Student: The target is an Lrp/AsnC family transcriptional regulator, with this sequence: MADEITEFEAKLLKWLVKSDFHIQPWSTKDAAKAFKVSEDEVYDAVAALTKKAPEQIQIFYKDGNVHIAADK

The starting design is an 87-residue minibinder: SLKKDIEKTKLILKLMVFMADINKKLKNSPSIKRLLKKKEVKVNSLNRKRFSMSLKTVMKKVRSLKKSLKKKVKKIKKKEGLSPNNQ

Backbone model:
């Protein structure tokens, strides 16, 4: 089964690597605005990345906020 | 299957964001603040089972919080003489 990272998922991963959401609270709305996509599409992409690129992305909950850490 | 795992993860992420939004709306609620502060919960392929079990606990808290919010709104409406169907 070809579980390749989509073009949008790759763009989002690159954006996450440059971001500091491991420190700053994650905002699905801000990501949706940045990429001009729906919030649902952002949720799909993040969820897909955790399964397709599990070594490169980590989602965690800290001090009442969602955070995302990403590596190359 | 990968698609099913992705959908489960999507639901978990949506619930985490929902919990964070509730915390912001109820920032003067120390009990909710304590519950949210307590955990650093990580999601990746190796820890998905652990995250799912933690999420069950979080969902229980979310349901309790929704109940508390509904009671508060109902009390305010009663004082103002508004009917329940005006929500």
């Amino acid at each position: 089964m070809a579980d390749e990272i989509t073009e949008f998922e790759a763009k989002l991963l690159k954006w996450l690597v440059k971001s500091d959401f491991h420190i700053q609270p994650w905002s699905t709305k801000d990501a949706a605005k940045a990429f001009k996509v729906s919030e649902d599409e952002v949720y799909d992409a993040v969820a897909a990345l955790t399964k397709k690129a599990p070594e490169q992305i980590q989602i965690f909950y800290k001090d009442g906020n969602v955070h995302i850490a990403a590596d190359k | 299957s990968l698609k099913k795992d992705i959908e489960k993860t999507k639901l978990i992420l949506k619930l985490m964001v929902f919990m964070a939004d509730i915390n912001k709306k109820l920032k003067n609620s120390p009990s909710i603040k304590r519950l949210l502060k307590k955990k650093e919960v990580k999601v990746n392929s190796l820890n998905r089972k652990r995250f799912s079990m933690s999420l069950k606990t979080v969902m229980k808290k979310v349901r309790s919080l929704k109940k508390s919010l509904k009671k508060k709104v109902k009390k305010i409406k009663k004082k103002e003489g508004l009917s329940p169907n005006n929500q």

Where does it sit?

Tutor: Its first helix lies along the target helix carrying D40, Y43, D44 and K51, while its second meets the target strand around I59 and Y61. All structures and binding outcomes here are computed, with no measurements behind them.

Student: Call the best design so far the incumbent. Before I order V17D with N23H, do they hurt binding?

Tutor: No, they are predicted to help, and this mutant becomes the incumbent. In helix 1, D17 keeps valine's contact with target Y43 and adds hydrogen bonds to target T28 and Y43, whose hydroxyls suit a carboxylate. Binder H23 settles against target G64, which asparagine only grazes. Either substitution could be responsible.

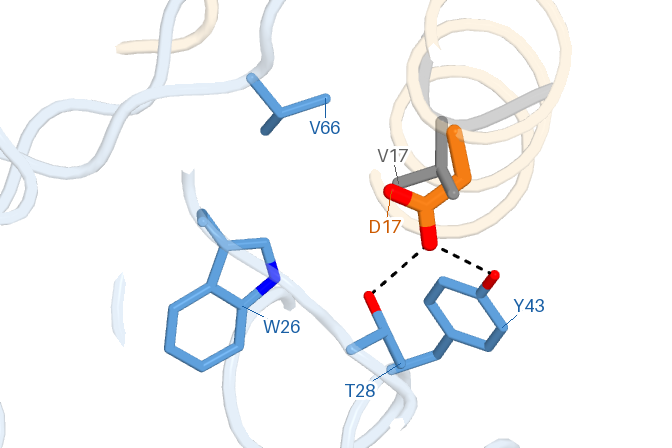
V17D is shown with the old side chain gray, the new one orange, and target W26, T28, Y43 and V66 blue. Dashes in these pictures mark polar contacts in a single prediction; the discussion ignores those that don't recur across predictions.

Student: Is binding better after I6W, A20I and S45T, or not?

Tutor: It's predicted to be far worse, with no reliable placement. In the incumbent, I6 rests against target A47, A48 and K51, A20 skims the target near G64, and S45 touches target P54. Larger side chains may not fit, but the culprit is unclear.

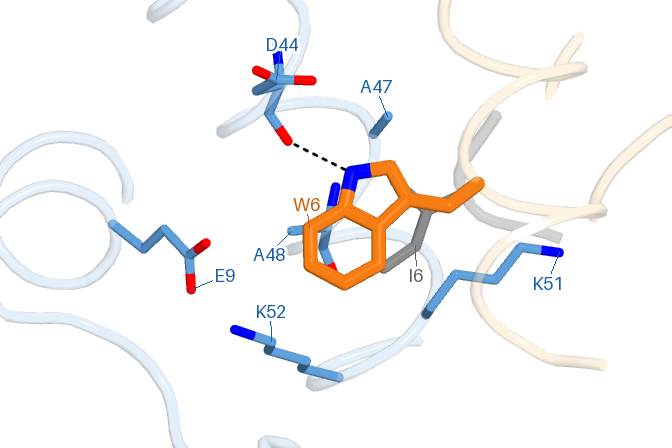
I6W is shown with target D44, A47, A48 and K51.

Student: Would M19Y with L36Y help or hurt the interaction?

Tutor: Hurt badly, in a prediction that finds no convincing complex. Binder M19 leans on target Y61, and binder L36 makes a backbone hydrogen bond to it. Two added rings might crowd that tyrosine.

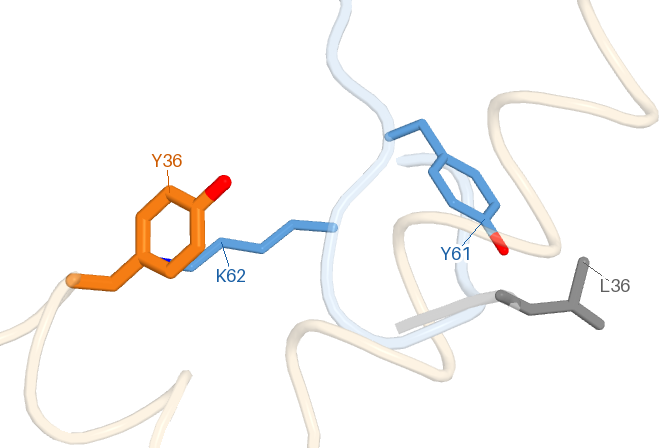
L36Y is overlaid on the earlier pose, beside target Y61 and K62.

Student: Before L2M and A20K go on the order sheet, does binding suffer?

Tutor: Yes, severely as modelled, and the docking becomes uncertain. Binder L2 touches target D3 and K51, a job methionine could plausibly do. I suspect the long, charged lysine, replacing alanine close to target Y61 and V66.

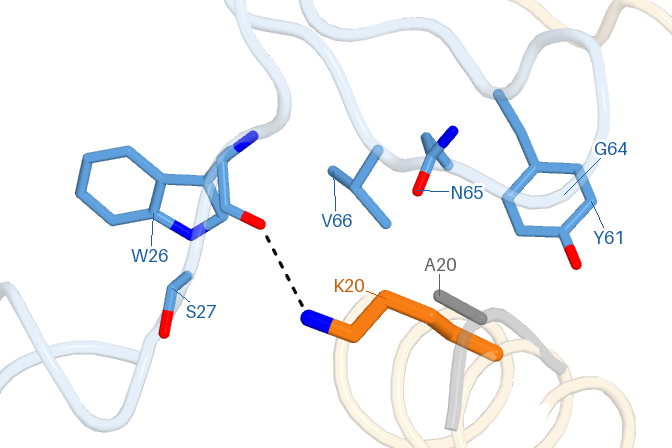
A20K appears among target W26, Y61, G64, N65 and V66.

Student: Is binding better after D5A and L13K?

Tutor: No, it's computed to be much worse, without a trustworthy pose. Binder D5 touches target K51, while binder L13 covers target V46, A47 and I59. Burying a charge on that hydrophobic patch is probably costly.

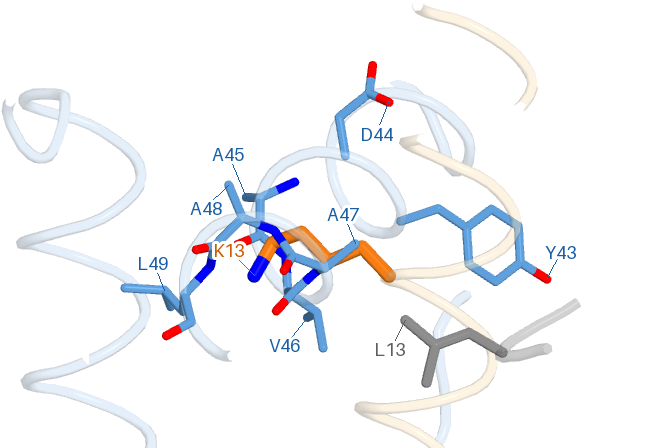
L13K is laid onto the earlier pose near target Y43, V46 and A47.

Student: Would L13F with V41I help or hurt?

Tutor: Help, the prediction says, and both enter the incumbent. Binder F13 keeps target V46 and I59, gives up A47, and reaches W26, Y43 and V66, so the ring seems to fill this hydrophobic pocket more fully. Binder I41 retains valine's backbone hydrogen bond with target Y61. The contacts point to F13, though neither substitution is tested alone.

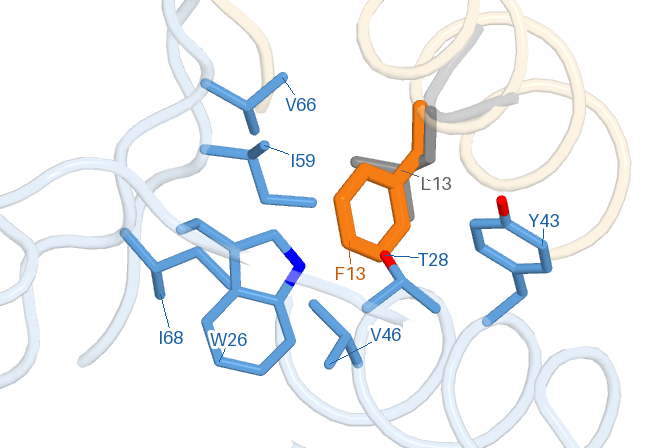
L13F is shown among target W26, Y43, V46, I59 and V66.

Student: Before I order F13L, I41V and S68E together, do they hurt?

Tutor: Yes, predicted binding falls sharply. Binder L13 loses target W26 and V66, and helix 2 sheds contacts with target Y61 and D63. That supports the ring's value, although the return to valine and S68E, away from the interface in helix 3, may contribute.

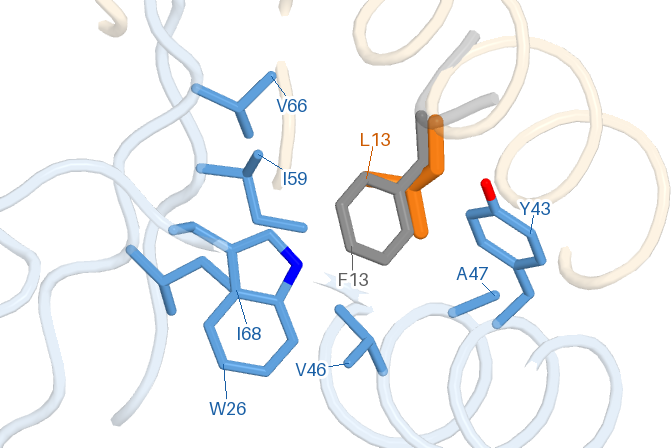
F13L is shown with target W26, Y43, V46, A47, I59 and V66.

Student: Is binding better after L36Q and E40Y, or not?

Tutor: Not better; the model makes it far worse. Binder position 36 loses its backbone hydrogen bond to target Y61, and position 40 leaves target K62. The pose shifts, and binder I41's backbone bond with target Y61 also goes, suggesting that this stretch helps seat helix 2.

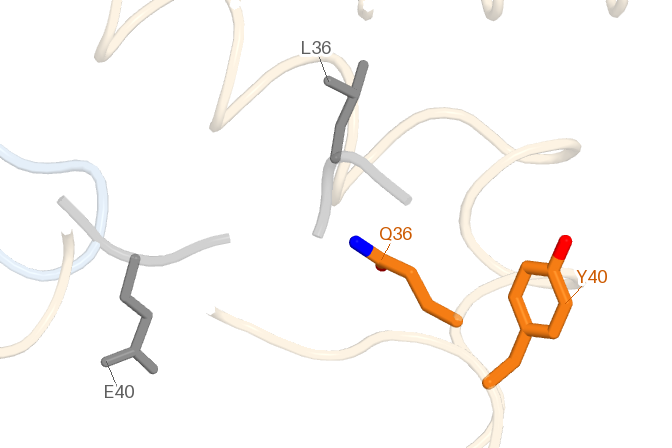
L36Q and E40Y are shown with the old binder laid onto the new pose.

Student: Would K10V with L46K help or hurt?

Tutor: Neither, really: predicted binding is about the same, so the incumbent stays. Binder V10 still touches target Y43 but lacks lysine's salt bridges to target D40 and D44, and binder position 46 lets go of target E55. Those bridges may add little, as is common where water competes for charges.

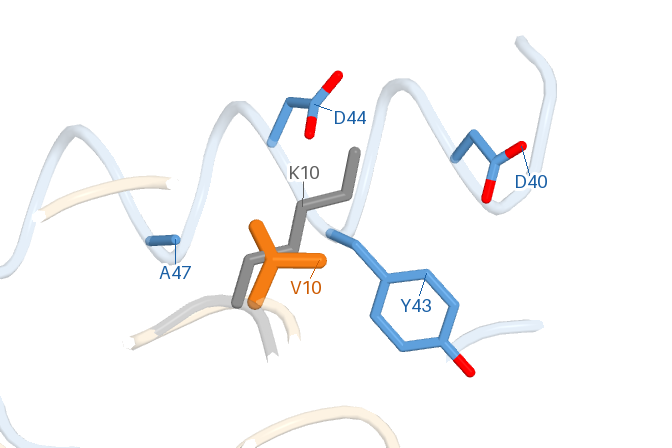
K10V appears beside target D40, Y43, D44 and A47.

Student: Before I order K14F with E40D, would binding suffer?

Tutor: Yes, a large loss is expected. Binder F14 keeps target Y43 but forfeits the salt bridge to target D40. At binder position 40, the shorter aspartate only brushes target K62, and neighboring contacts with target Y61 and D63 disappear. Lost charge pairing, lost reach or both could explain it.

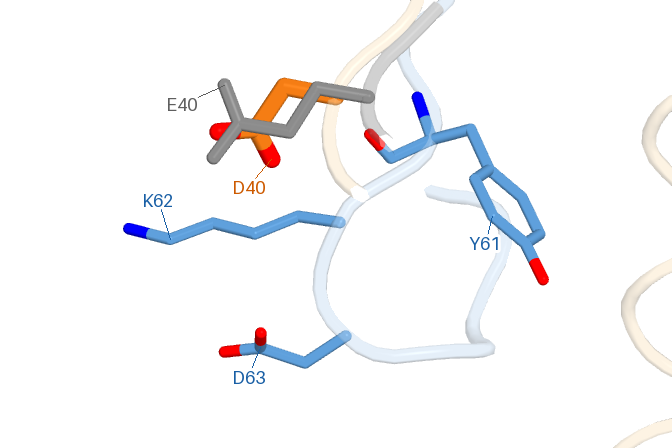
E40D is shown near target Y61, K62 and D63.

Student: Is binding better after A20Q and K37N?

Tutor: No, it's predicted to be worse. Unlike alanine, binder Q20 hydrogen-bonds to the backbone of target W26 and V66. Binder N37 keeps lysine's contact with target D63 and bonds to the backbone of target G64. These added contacts don't explain the decline.

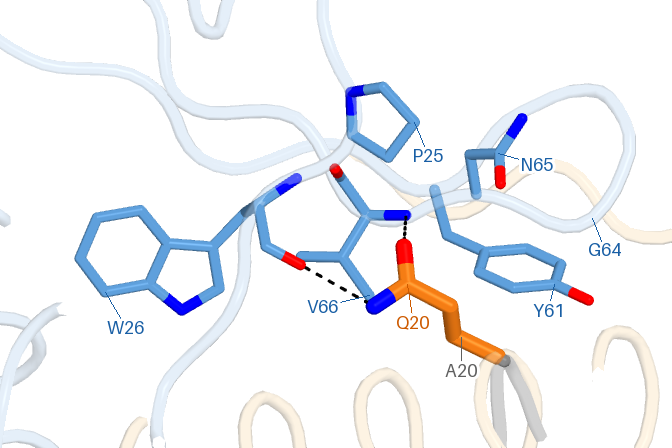
A20Q appears among target W26, G64, N65 and V66.

Student: Would L2M, S45A and N47M help or hurt?

Tutor: Help greatly, by the prediction, making this mutant the incumbent. Binder M2 reaches target D3 and K52 as well as K51. Binder M47 lays a hydrophobic side chain on target I59, where asparagine has no lasting contact, and A45 gives up only a faint touch on target Q58. Salt bridges also form from binder D5 to target K51 and binder K37 to target D63. A few contacts lapse elsewhere, and the credit belongs to the set.

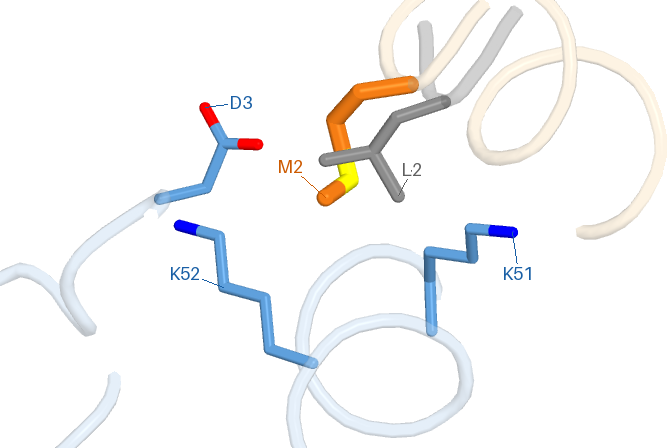
L2M is shown with target D3, K51 and K52.

Student: Before D17L, N44L and R50M go on the order sheet, do they hurt?

Tutor: Yes, modelled binding suffers heavily. Each removes hydrogen bonding: binder D17's to target T28 and Y43, binder N44's to the backbone of target Y61, and binder R50's to target T50. Only L17 stays in contact, against target Y43 and V66, which apparently cannot compensate.

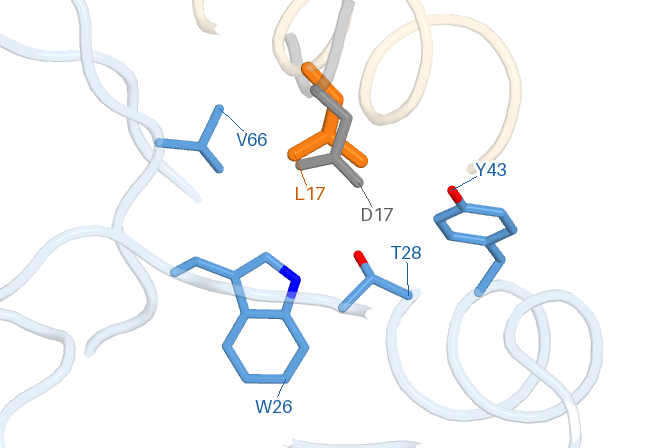
D17L appears beside target W26, T28, Y43 and V66.

Student: Is binding better after F13K and N44F, or not?

Tutor: It's far worse in the prediction, with no dependable pose. Binder position 13 again offers a charge to a hydrophobic pocket, and a phenyl ring at 44 cannot hydrogen-bond to target Y61 as asparagine can. Both are plausible causes.

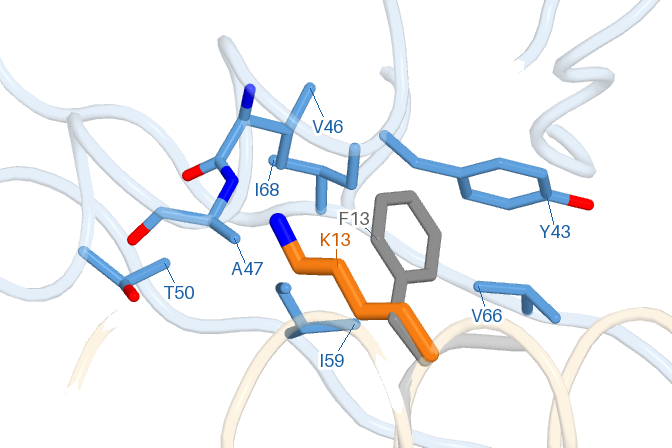
F13K is overlaid on the earlier pose among target Y43, V46, I59 and V66.

Student: Would M16S with A20L help or hurt?

Tutor: Hurt a great deal, as computed. Shrinking binder M16 loses target F60 while keeping Y61. Binder L20 presses on target N65 and V66, and binder F13 loses its hold on that valine. Extra bulk at 20 may disturb the pocket, alongside the lost packing at 16.

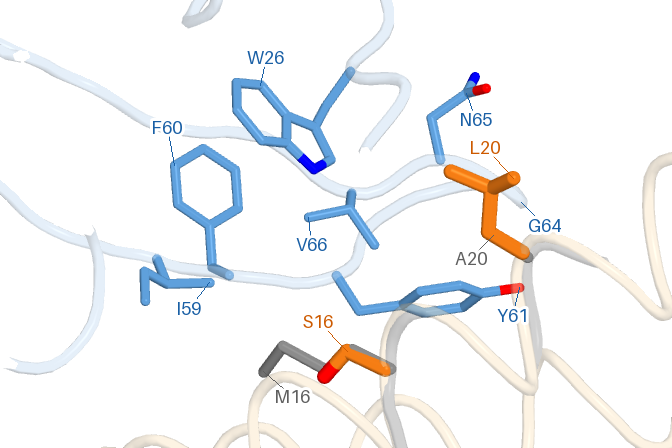
A20L and M16S are shown with target F60, Y61, N65 and V66.

Student: Before I order M19R with N44E, do they hurt binding?

Tutor: Yes, predicted binding weakens. Binder R19 stays on target Y61 and gains a hydrogen bond to the backbone of target G64, but binder E44 loses asparagine's bond to the Y61 backbone. Binder K37's salt bridge to target D63 also breaks. The losses seem to outweigh the gain.

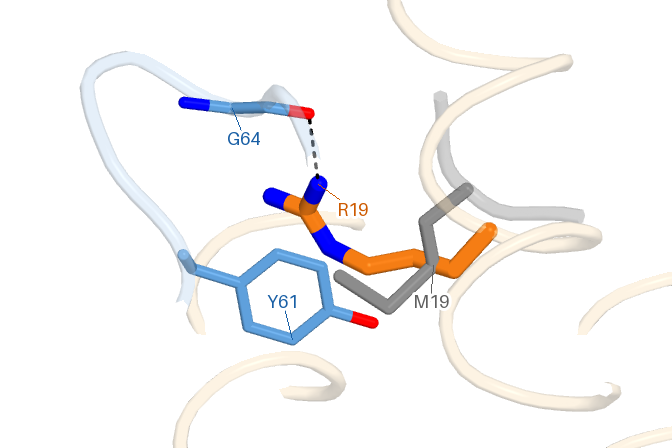
M19R appears next to target Y61 and G64.

Student: Which design comes out best overall?

Tutor: The one carrying L2M, L13F, V17D, N23H, V41I, S45A and N47M. It is predicted to bind far better than the start, with a confidently modelled interface: SMKKDIEKTKLIFKLMDFMADIHKKLKNSPSIKRLLKKKEIKVNALMRKRFSMSLKTVMKKVRSLKKSLKKKVKKIKKKEGLSPNNQ

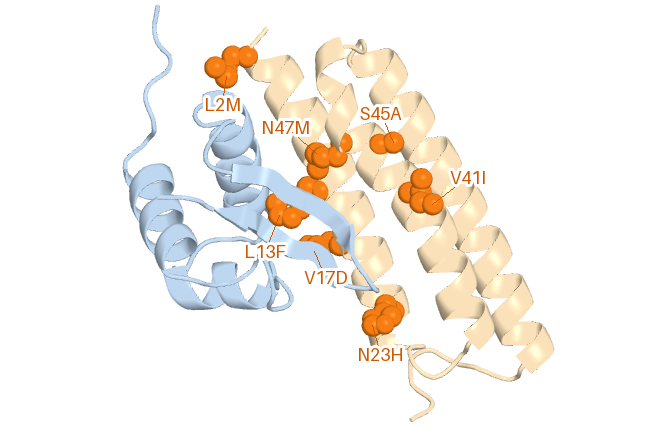
The final complex is shown with the target pale blue, the binder pale orange, and side chains that differ from the start as orange spheres.

Student: So what does this target want from a binder?

Tutor: The predictions favor a hydrophobic center with well-matched polar groups around it. On binder helix 1, that means phenylalanine at 13 for the pocket of target W26, Y43, V46, I59 and V66, and aspartate at 17 for target T28 and Y43. Methionines at 16 and 19 cover target Y61, another at 2 reaches target K51 and K52, and lysine at 14 pairs with target D40.

On binder helix 2, they favor lysine at 37 opposite target D63, glutamate at 40 beside target K62, asparagine at 44 for the backbone of target Y61, and methionine at 47 on target I59. Binder position 10 appears tolerant. Since the substitutions come in groups, each preference is an inference.

The predictions argue against lysine at binder position 13, against trading the hydrogen-bonding residues at 17, 44 and 50 for hydrophobic ones, and against enlarging alanine 20: every mutant with a bigger residue there fares worse, even when it gains contacts.